Recognition of a DUF3892 protein by a designed minibinder

A protein surface that mixes exposed strand backbone, prolines and charges of both signs poses an awkward chemical problem. A partner must cover the nonpolar patches while compensating the polar groups for the water it displaces. The target here, a bacterial DUF3892 domain-containing protein, presented such a surface to an 89-residue minibinder. All structures were computed, and every verdict on binding was a prediction from the modeled interface, not a measurement.

The target sequence was: MTTTHQVTCHTPDNNDADRRIQGLGGPDGGGWYQPLDYLIAGIESGAYKLWTVSPDGKSVWIVVAQRPNGRKYLKTDPDGVEPNNLLALRRCQ

The starting binder, which served as the first lead, was: MPYDWDTDAIAAIFRKYADIDSIIATNDYANGEVSLVIRKGGKELYVELTPKEIEDLLEWDENAGDEEAARQARDFVQSTVALIEGRPQ

Backbone model:
Amino acid sequence: MTTTHQVTCHTPDNNDADRRIQGLGGPDGGGWYQPLDYLIAGIESGAYKLWTVSPDGKSVWIVVAQRPNGRKYLKTDPDGVEPNNLLALRRCQ
Amino acid sequence: MPYDWDTDAIAAIFRKYADIDSIIATNDYANGEVSLVIRKGGKELYVELTPKEIEDLLEWDENAGDEEAARQARDFVQSTVALIEGRPQ
């Protein structure tokens, strides 16, 4: 069973130019926050899908992307809206 | 000022040096990158290229009459596309 969860905040990783994000958070279950590698594993296993609202107000899926060196991270799906809107989210508390 | 990369040229370079079913390249104006969606063998691969990687790839392909530049473009493209083998179906 695959659940879906909204992402509404991020924590930046100013020291990791490949990934730029330490983790993401959202409101379900009274609020959640998880580091990037945890979320990547969940998405790749099919346990859940994540989505966010871009600055233009449209809903977009979050996908696992890779740098050419193979390092994985999360970004918004380019098919739906402007690329990589995760950095535009507010910071998690 | 946002980057406005020639995404058609980038996609063409990937098709030139790798066996892929399709590729879509789009500008990521927020960070000056290019997002690639590559499909091969029923799998999808999402890759982000930095401005440095884009500049290098374009320069290598522009100079592909030189064997070393062609090799560098081919190696970059093929190693990138090979990541698709680790993707889920």
């Amino acid at each position: 069973m695959t659940t879906t969860h909204q992402v509404t905040c991020h924590t930046p990783d100013n020291n990791d130019a490949d990934r730029r994000i330490q983790g993401l958070g959202g409101p379900d279950g009274g609020g959640w926050y998880q580091p990037l590698d945890y979320l990547i594993a969940g998405i790749e296993s099919g346990a859940y899908k994540l989505w966010t609202v871009s600055p233009d107000g449209k809903s977009v899926w979050i996908v696992v992307a890779q740098r050419p060196n193979g390092r994985k991270y999360l970004k918004t799906d380019p098919d739906g809206v402007e690329p990589n809107n995760l950095l535009a989210l507010r910071r998690c508390q | 000022m946002p980057y406005d990369w020639d995404t058609d040229a980038i996609a063409a370079i990937f098709r030139k040096y790798a066996d892929i079913d399709s590729i879509i390249a789009t500008n990521d104006y927020a960070n000056g990158e290019v997002s690639l969606v590559i499909r091969k063998g029923g799998k999808e691969l999402y890759v982000e290229l930095t401005p440095k990687e884009i500049e290098d790839l374009l320069e290598w392909d522009e100079n592909a009459g030189d064997e070393e530049a062609a090799r560098q473009a081919r190696d970059f493209v093929q190693s990138t596309v090979a990541l698709i083998e680790g993707r889920p179906q």

The first mutant, E48Y+L49W, altered neighbors on the binder's third strand. E48 had made backbone hydrogen bonds with target Q66 and R67, rested against Y73 and K75, and formed a salt bridge with that lysine, while L49 had touched target P68. The mutant was a far poorer predicted binder and had no reliable bound structure. Lost charge pairing or crowding by the aromatic rings could have been responsible.

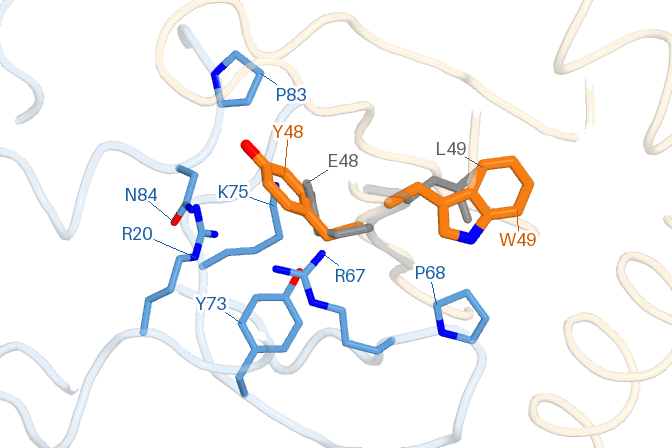
E48Y+L49W is laid onto the earlier design's pose, with old side chains in gray, new ones in orange and target residues, including R67, P68, Y73 and K75, in blue. Dashes in these pictures mark polar contacts in a single prediction; the text goes by what most predictions agree on, which may be fewer bonds.

R87H replaced an arginine near the binder's C terminus that had paired with target E44 and hydrogen-bonded to the backbone of target V64. A poorer predicted binder resulted, its placement uncertain. Histidine, shorter and mostly neutral, probably gave up those interactions without supplying anything in return.

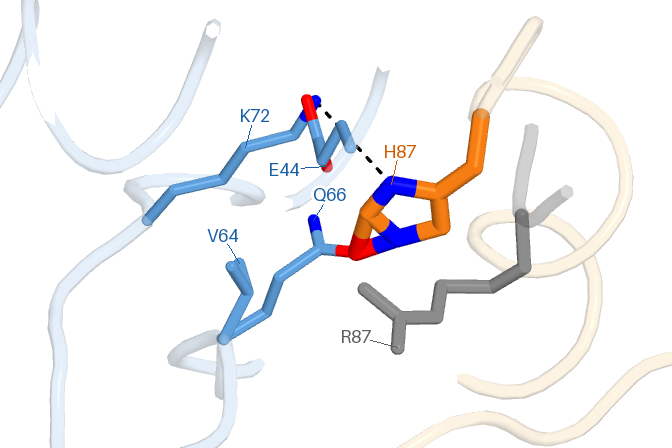
R87H is shown with target E44, V64, Q66 and K72.

Y46K changed a third-strand tyrosine that had lain across target V63, A65 and P78 while its backbone paired with that of Q66. This mutant was a far poorer predicted binder than the current lead. Its contacts could not be established, but a flexible, charged chain was presumably a poor substitute for a broad ring over nonpolar residues.

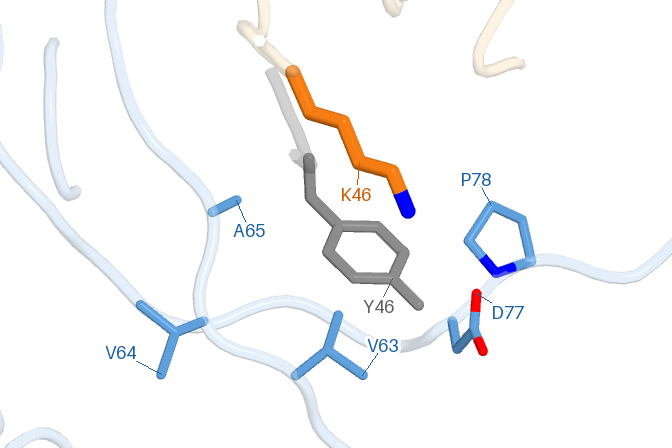
Y46K is shown beside target V63, A65, D77 and P78.

Further along that strand, L49D put a carboxylate in place of the leucine resting on target P68. The replacement alone made a far poorer predicted binder, with no dependable pose. A proline ring offers no hydrogen-bond donor, so aspartate there would likely have shed water without compensation.

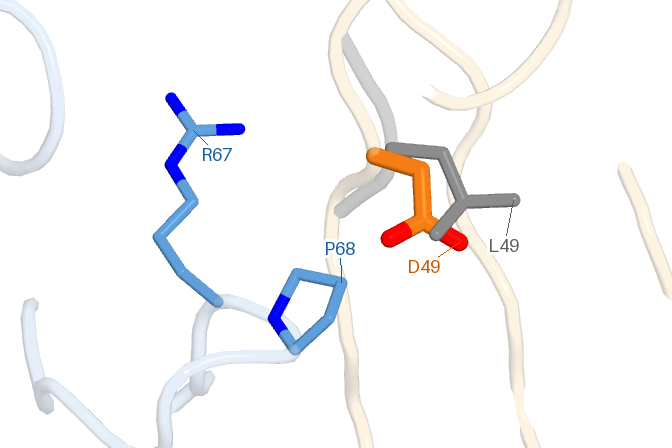
L49D is laid onto the earlier design's pose near target R67 and P68.

V37Y+L45T involved the binder's second and third strands, where V37 had only grazed target P78 and L45 had brushed target Q66. The pair gave a far poorer predicted binder that could not be placed with confidence. Such light contacts did not explain the size of the loss; the binder's own packing may have been disturbed.

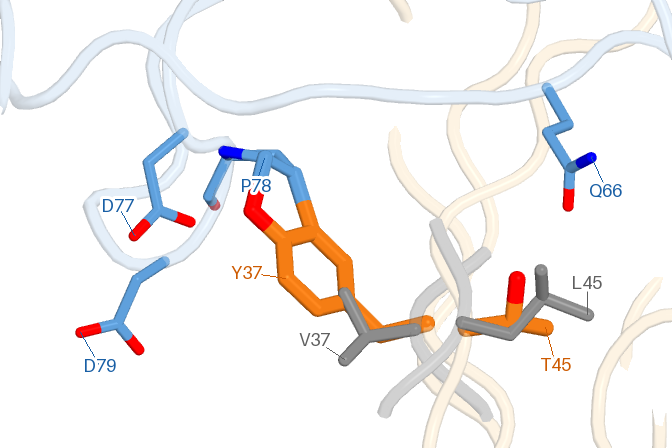
V37Y+L45T is shown with target Q66, D77, P78 and D79.

In L83I+R87K, both residues kept their chemical class. L83, on the binder's third helix, had fitted against target Q66, P68 and G70, and R87 had reached target E44 and the V64 backbone. The mutant proved a far poorer predicted binder, without a trustworthy pose. Branching or reach may have mattered beyond hydrophobicity and charge, although the effects of the replacements were not separated.

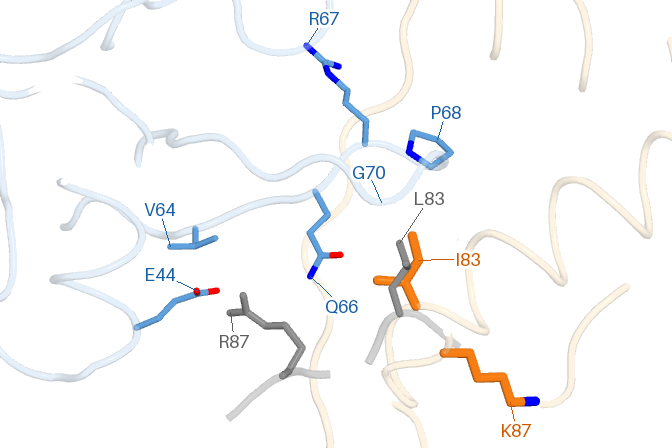
L83I+R87K is shown with target E44, V64, Q66, P68 and G70.

A30G+S79R combined a change at a loop alanine, marginally in contact with target P83, with one at a third-helix serine that had no persistent partner on the target. It was a far poorer predicted binder, and its bound geometry remained unresolved. The contacts offered no explanation, leaving a looser loop or the arginine's bulk as conjectures.

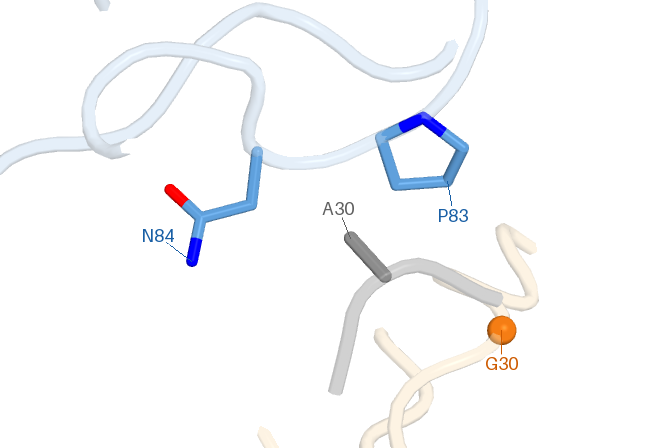
A30G is laid onto the earlier design's pose beside target P83 and N84.

I24R+L83K introduced positive charges at a first-strand position without steady target contact and at the leucine covering target Q66, P68 and G70. The outcome was a far poorer predicted binder with no convincing placement. Lysine plausibly suited the patch around the proline badly, though the arginine could also have unsettled the binder's fold.

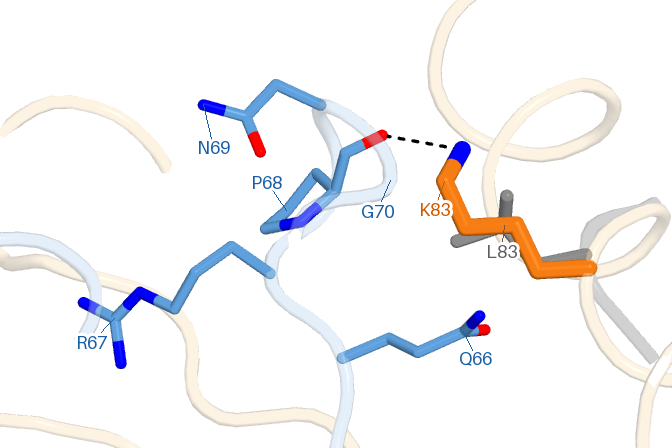
L83K is shown against the target segment from Q66 to G70.

S35Q+R87L replaced a second-strand serine, which had hydrogen-bonded to target K75 and touched P78, along with the arginine that engaged target E44 and V64. This was a poorer predicted binder, and its new contacts were uncertain. Glutamine may have been too long for the serine's niche, and leucine could not reproduce the arginine's polar bonds.

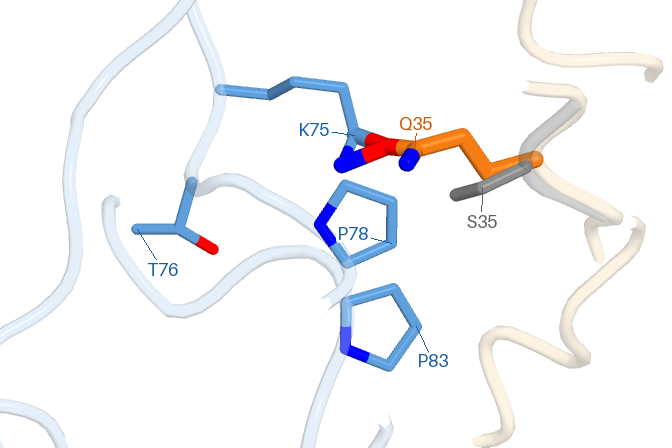
S35Q is shown with target K75, T76, P78 and P83.

E48D shortened by one methylene the acid that lay against target Y73 and paired with K75. The mutant was a better predicted binder and became the current lead. Aspartate retained the salt bridge, the packing and the backbone bonds to target Q66 and R67, and it added a hydrogen bond to Y73. The shorter chain apparently held the carboxylate where it could serve tyrosine and lysine together.

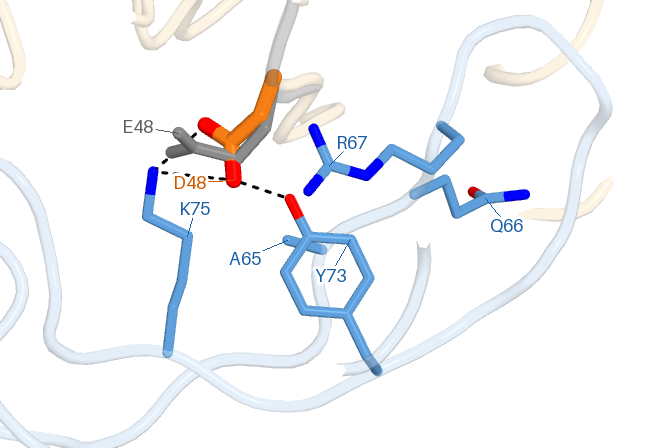
E48D is shown with target Q66, R67, Y73 and K75.

On that background, T26S+L45Y removed a methyl group from a first-strand threonine touching target G80 and enlarged the leucine that skimmed target Q66. A far poorer predicted binder emerged, with no reliable pose. As in the earlier mutant containing L45T, losing the leucine may have harmed the binder's packing, but neither case isolated it.

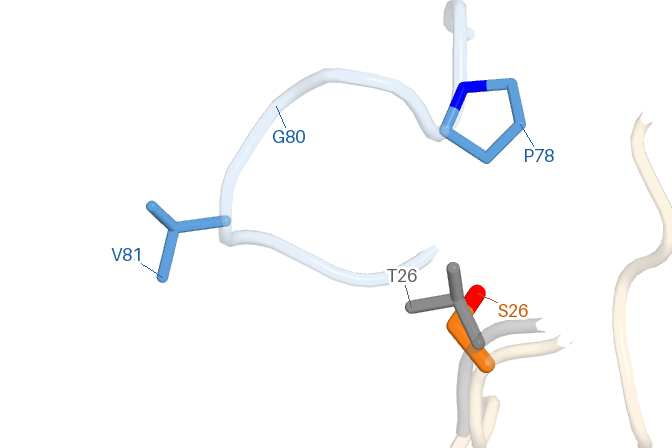
T26S is shown near target P78, G80 and V81.

Y46R+R87V exchanged the tyrosine over target V63, A65 and P78 and the arginine at target E44 and V64. Relative to the current lead, it was a poorer predicted binder. R46 kept the backbone pairing, still touched target V63 and A65 and formed a salt bridge with D77, but it left P78. V87 merely grazed target Q66, binder P88 settled against target E44, and binder N31 lost a hydrogen bond to target R20. The new charge pair seemingly did not repay the combined losses.

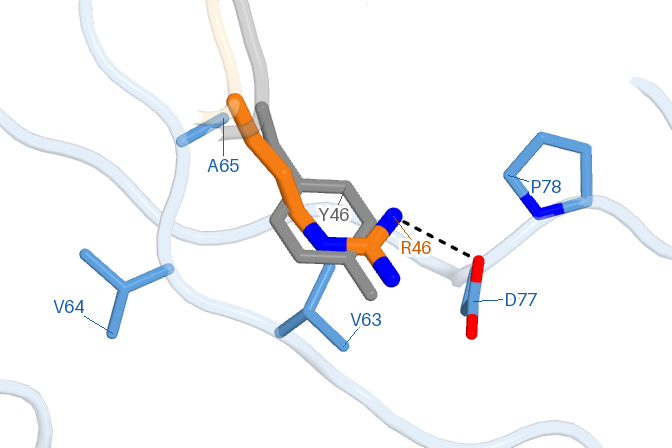
Y46R is shown with target V63, A65, D77 and P78.

Y46Q placed a neutral amide over the same nonpolar patch. It too was a poorer predicted binder. Glutamine preserved the backbone bond to target Q66 and touched A65 and K75, but no longer V63 or P78. Elsewhere, binder N31 parted from target R20, and binder R87 lost its bond to target V64 and approached the like charge of target K72. The ring therefore seemed both to cover the patch and to help seat the wider interface.

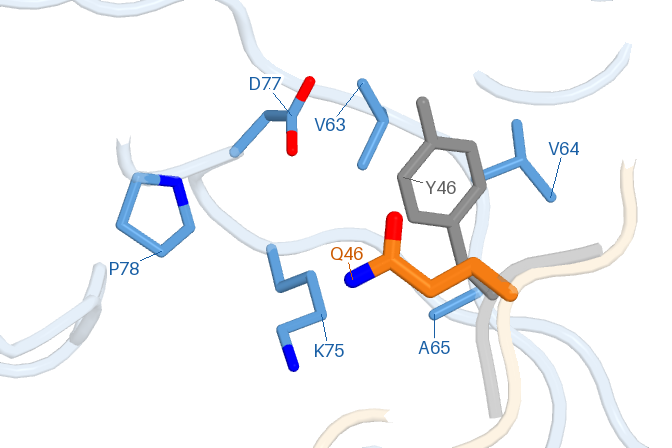
Y46Q is shown with target V63, A65, K75 and P78.

E44K+R87V reversed the charge of the binder's own E44, a third-strand residue with no steady target contact, and removed the arginine that engaged the target's E44 and V64. The result was a better predicted binder, and both replacements were carried forward. K44 formed a salt bridge with target D79, while V87 only brushed target Q66. Binder Y46 gained contact with target D77, and binder P88 with target E44. Offering lysine to an acidic loop was a plausible source of the gain, although neither replacement was examined alone.

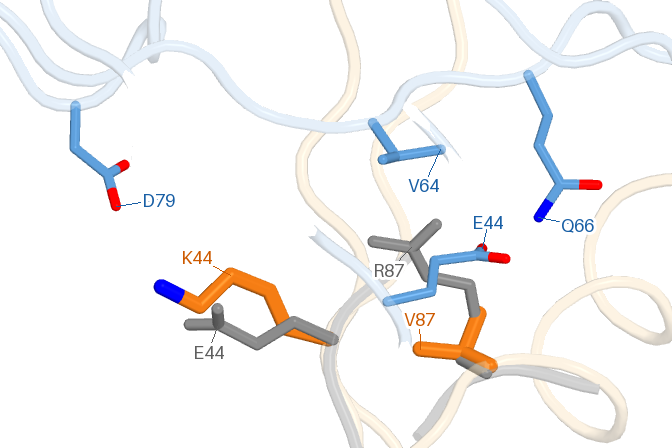
E44K+R87V is shown with target E44, V64, Q66 and D79.

D66S removed a charge from a binder loop position that made no lasting contact with the target. The mutant was about as good a predicted binder as the current lead, which was retained. Serine found no partner either, consistent with a position away from the interface.

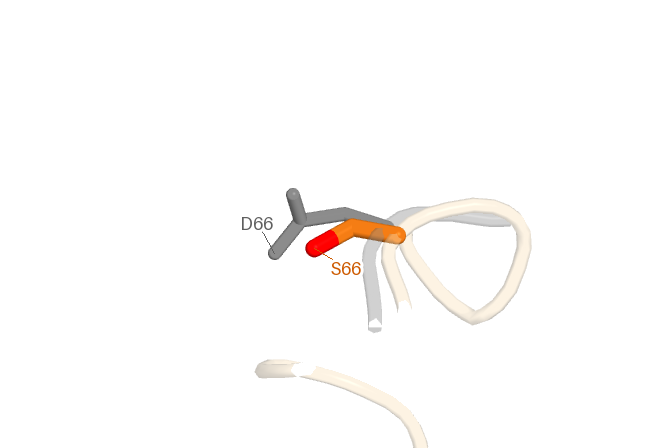
D66S is shown with no target residue close enough to be drawn.

Y46L+L83A reduced the tyrosine spanning target V63, A65, D77 and P78 and the leucine against target Q66, P68 and G70. Together they made a far poorer predicted binder. L46 held the backbone pairing and still met target V63 and A65, but not D77 or P78, and A83 scarcely reached target Q66. Binder T80 came against target P68, while binder P88 left target E44. The smaller side chains probably covered too little surface, despite being nonpolar.

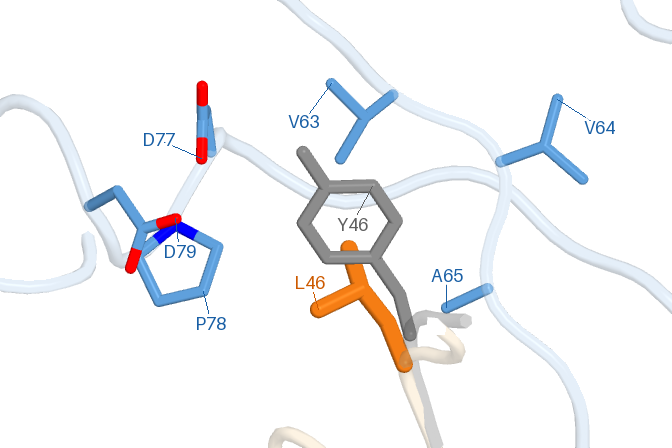
Y46L is shown with target V63, A65, D77 and P78.

G32D+T50D added acids at a second-strand glycine without steady target contact and a loop threonine that lightly touched target R67. As a predicted binder it was essentially unchanged, and the current lead stood. Neither aspartate engaged the target, binder Y46 lost contact with target D77, and binder D48 lost its backbone bond to target R67. Negative charge without a partner appeared to bring no benefit.

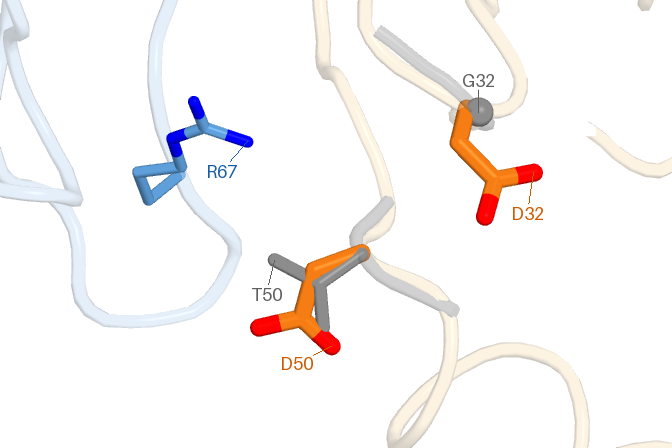
G32D+T50D is shown with target R67.

N31H+V47S changed a loop asparagine that had leaned on target R20 and hydrogen-bonded to it and to N85, together with a third-strand valine touching target P68. This mutant was a better predicted binder and took over as the current lead. H31 kept the hydrogen bonds and lay against both partners, and S47 bonded to the backbone of target Q66. Binder D48 traded its backbone pairing with Q66 for a backbone hydrogen bond with target Y73, while binder L45 and T80 came to rest on target Q66 and P68, respectively. The broader ring, the new hydroxyl or both may have allowed a closer fit.

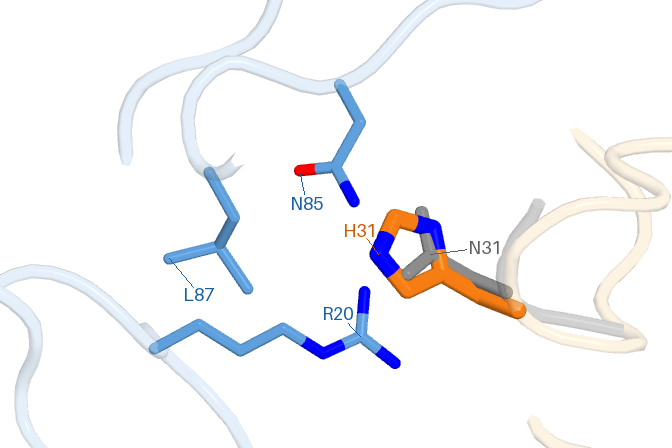
N31H is shown with target R20, N85 and L87.

D48M+P88K replaced the aspartate bonded to target Y73 and K75 and the proline resting on target E44. It was a far poorer predicted binder. Methionine kept the backbone bond to target R67 and touched R67 and K75, but the salt bridge and the contacts with Y73 were gone. K88 lay against target E44 without forming a salt bridge. Loss of the carboxylate was the likelier cause, though the proline replacement could have contributed.

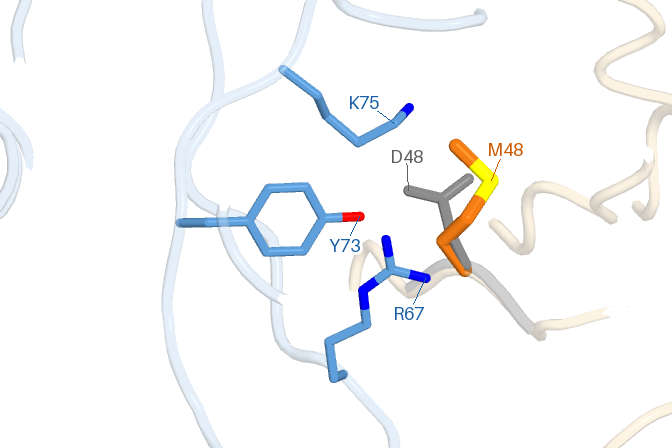
D48M is shown with target R67, Y73 and K75.

The best design overall carried N31H+E44K+V47S+E48D+R87V. It was a far better predicted binder than the start, and its interface was modeled with confidence.

Its sequence was: MPYDWDTDAIAAIFRKYADIDSIIATNDYAHGEVSLVIRKGGKKLYSDLTPKEIEDLLEWDENAGDEEAARQARDFVQSTVALIEGVPQ

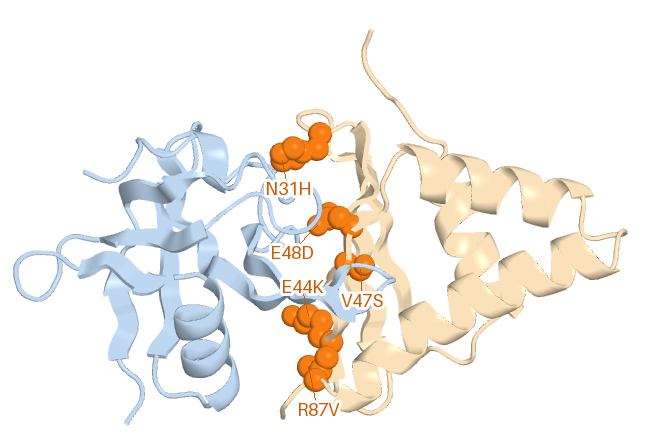
The final complex is shown with the target in pale blue, the binder in pale orange and side chains that differ from the start as orange spheres.

The predictions favored a binder whose third strand hydrogen-bonded to the target backbone at Q66 and presented distinct chemistries along its length. Binder position 46 was best served by tyrosine, spread over target V63, A65, D77 and P78, and position 48 by a short acid engaging target Y73 and K75. Around target P68, the preferred design kept a largely nonpolar cover that included binder L49, F76 and L83.

Polar matches completed the modeled interface: binder E33 with target R20 and R67, binder S35 with target K75, and binder R39 and K44 with target D79. Lysine at binder position 44 was favored together with valine at 87, and histidine at 31 together with serine at 47, so their individual worth remained open. The predictions argued against giving up the ring at 46 or placing an acid at 49. Less directly, because the evidence came from paired replacements, they also argued against removing the carboxylate at 48 or exchanging the leucines at 45 and 83.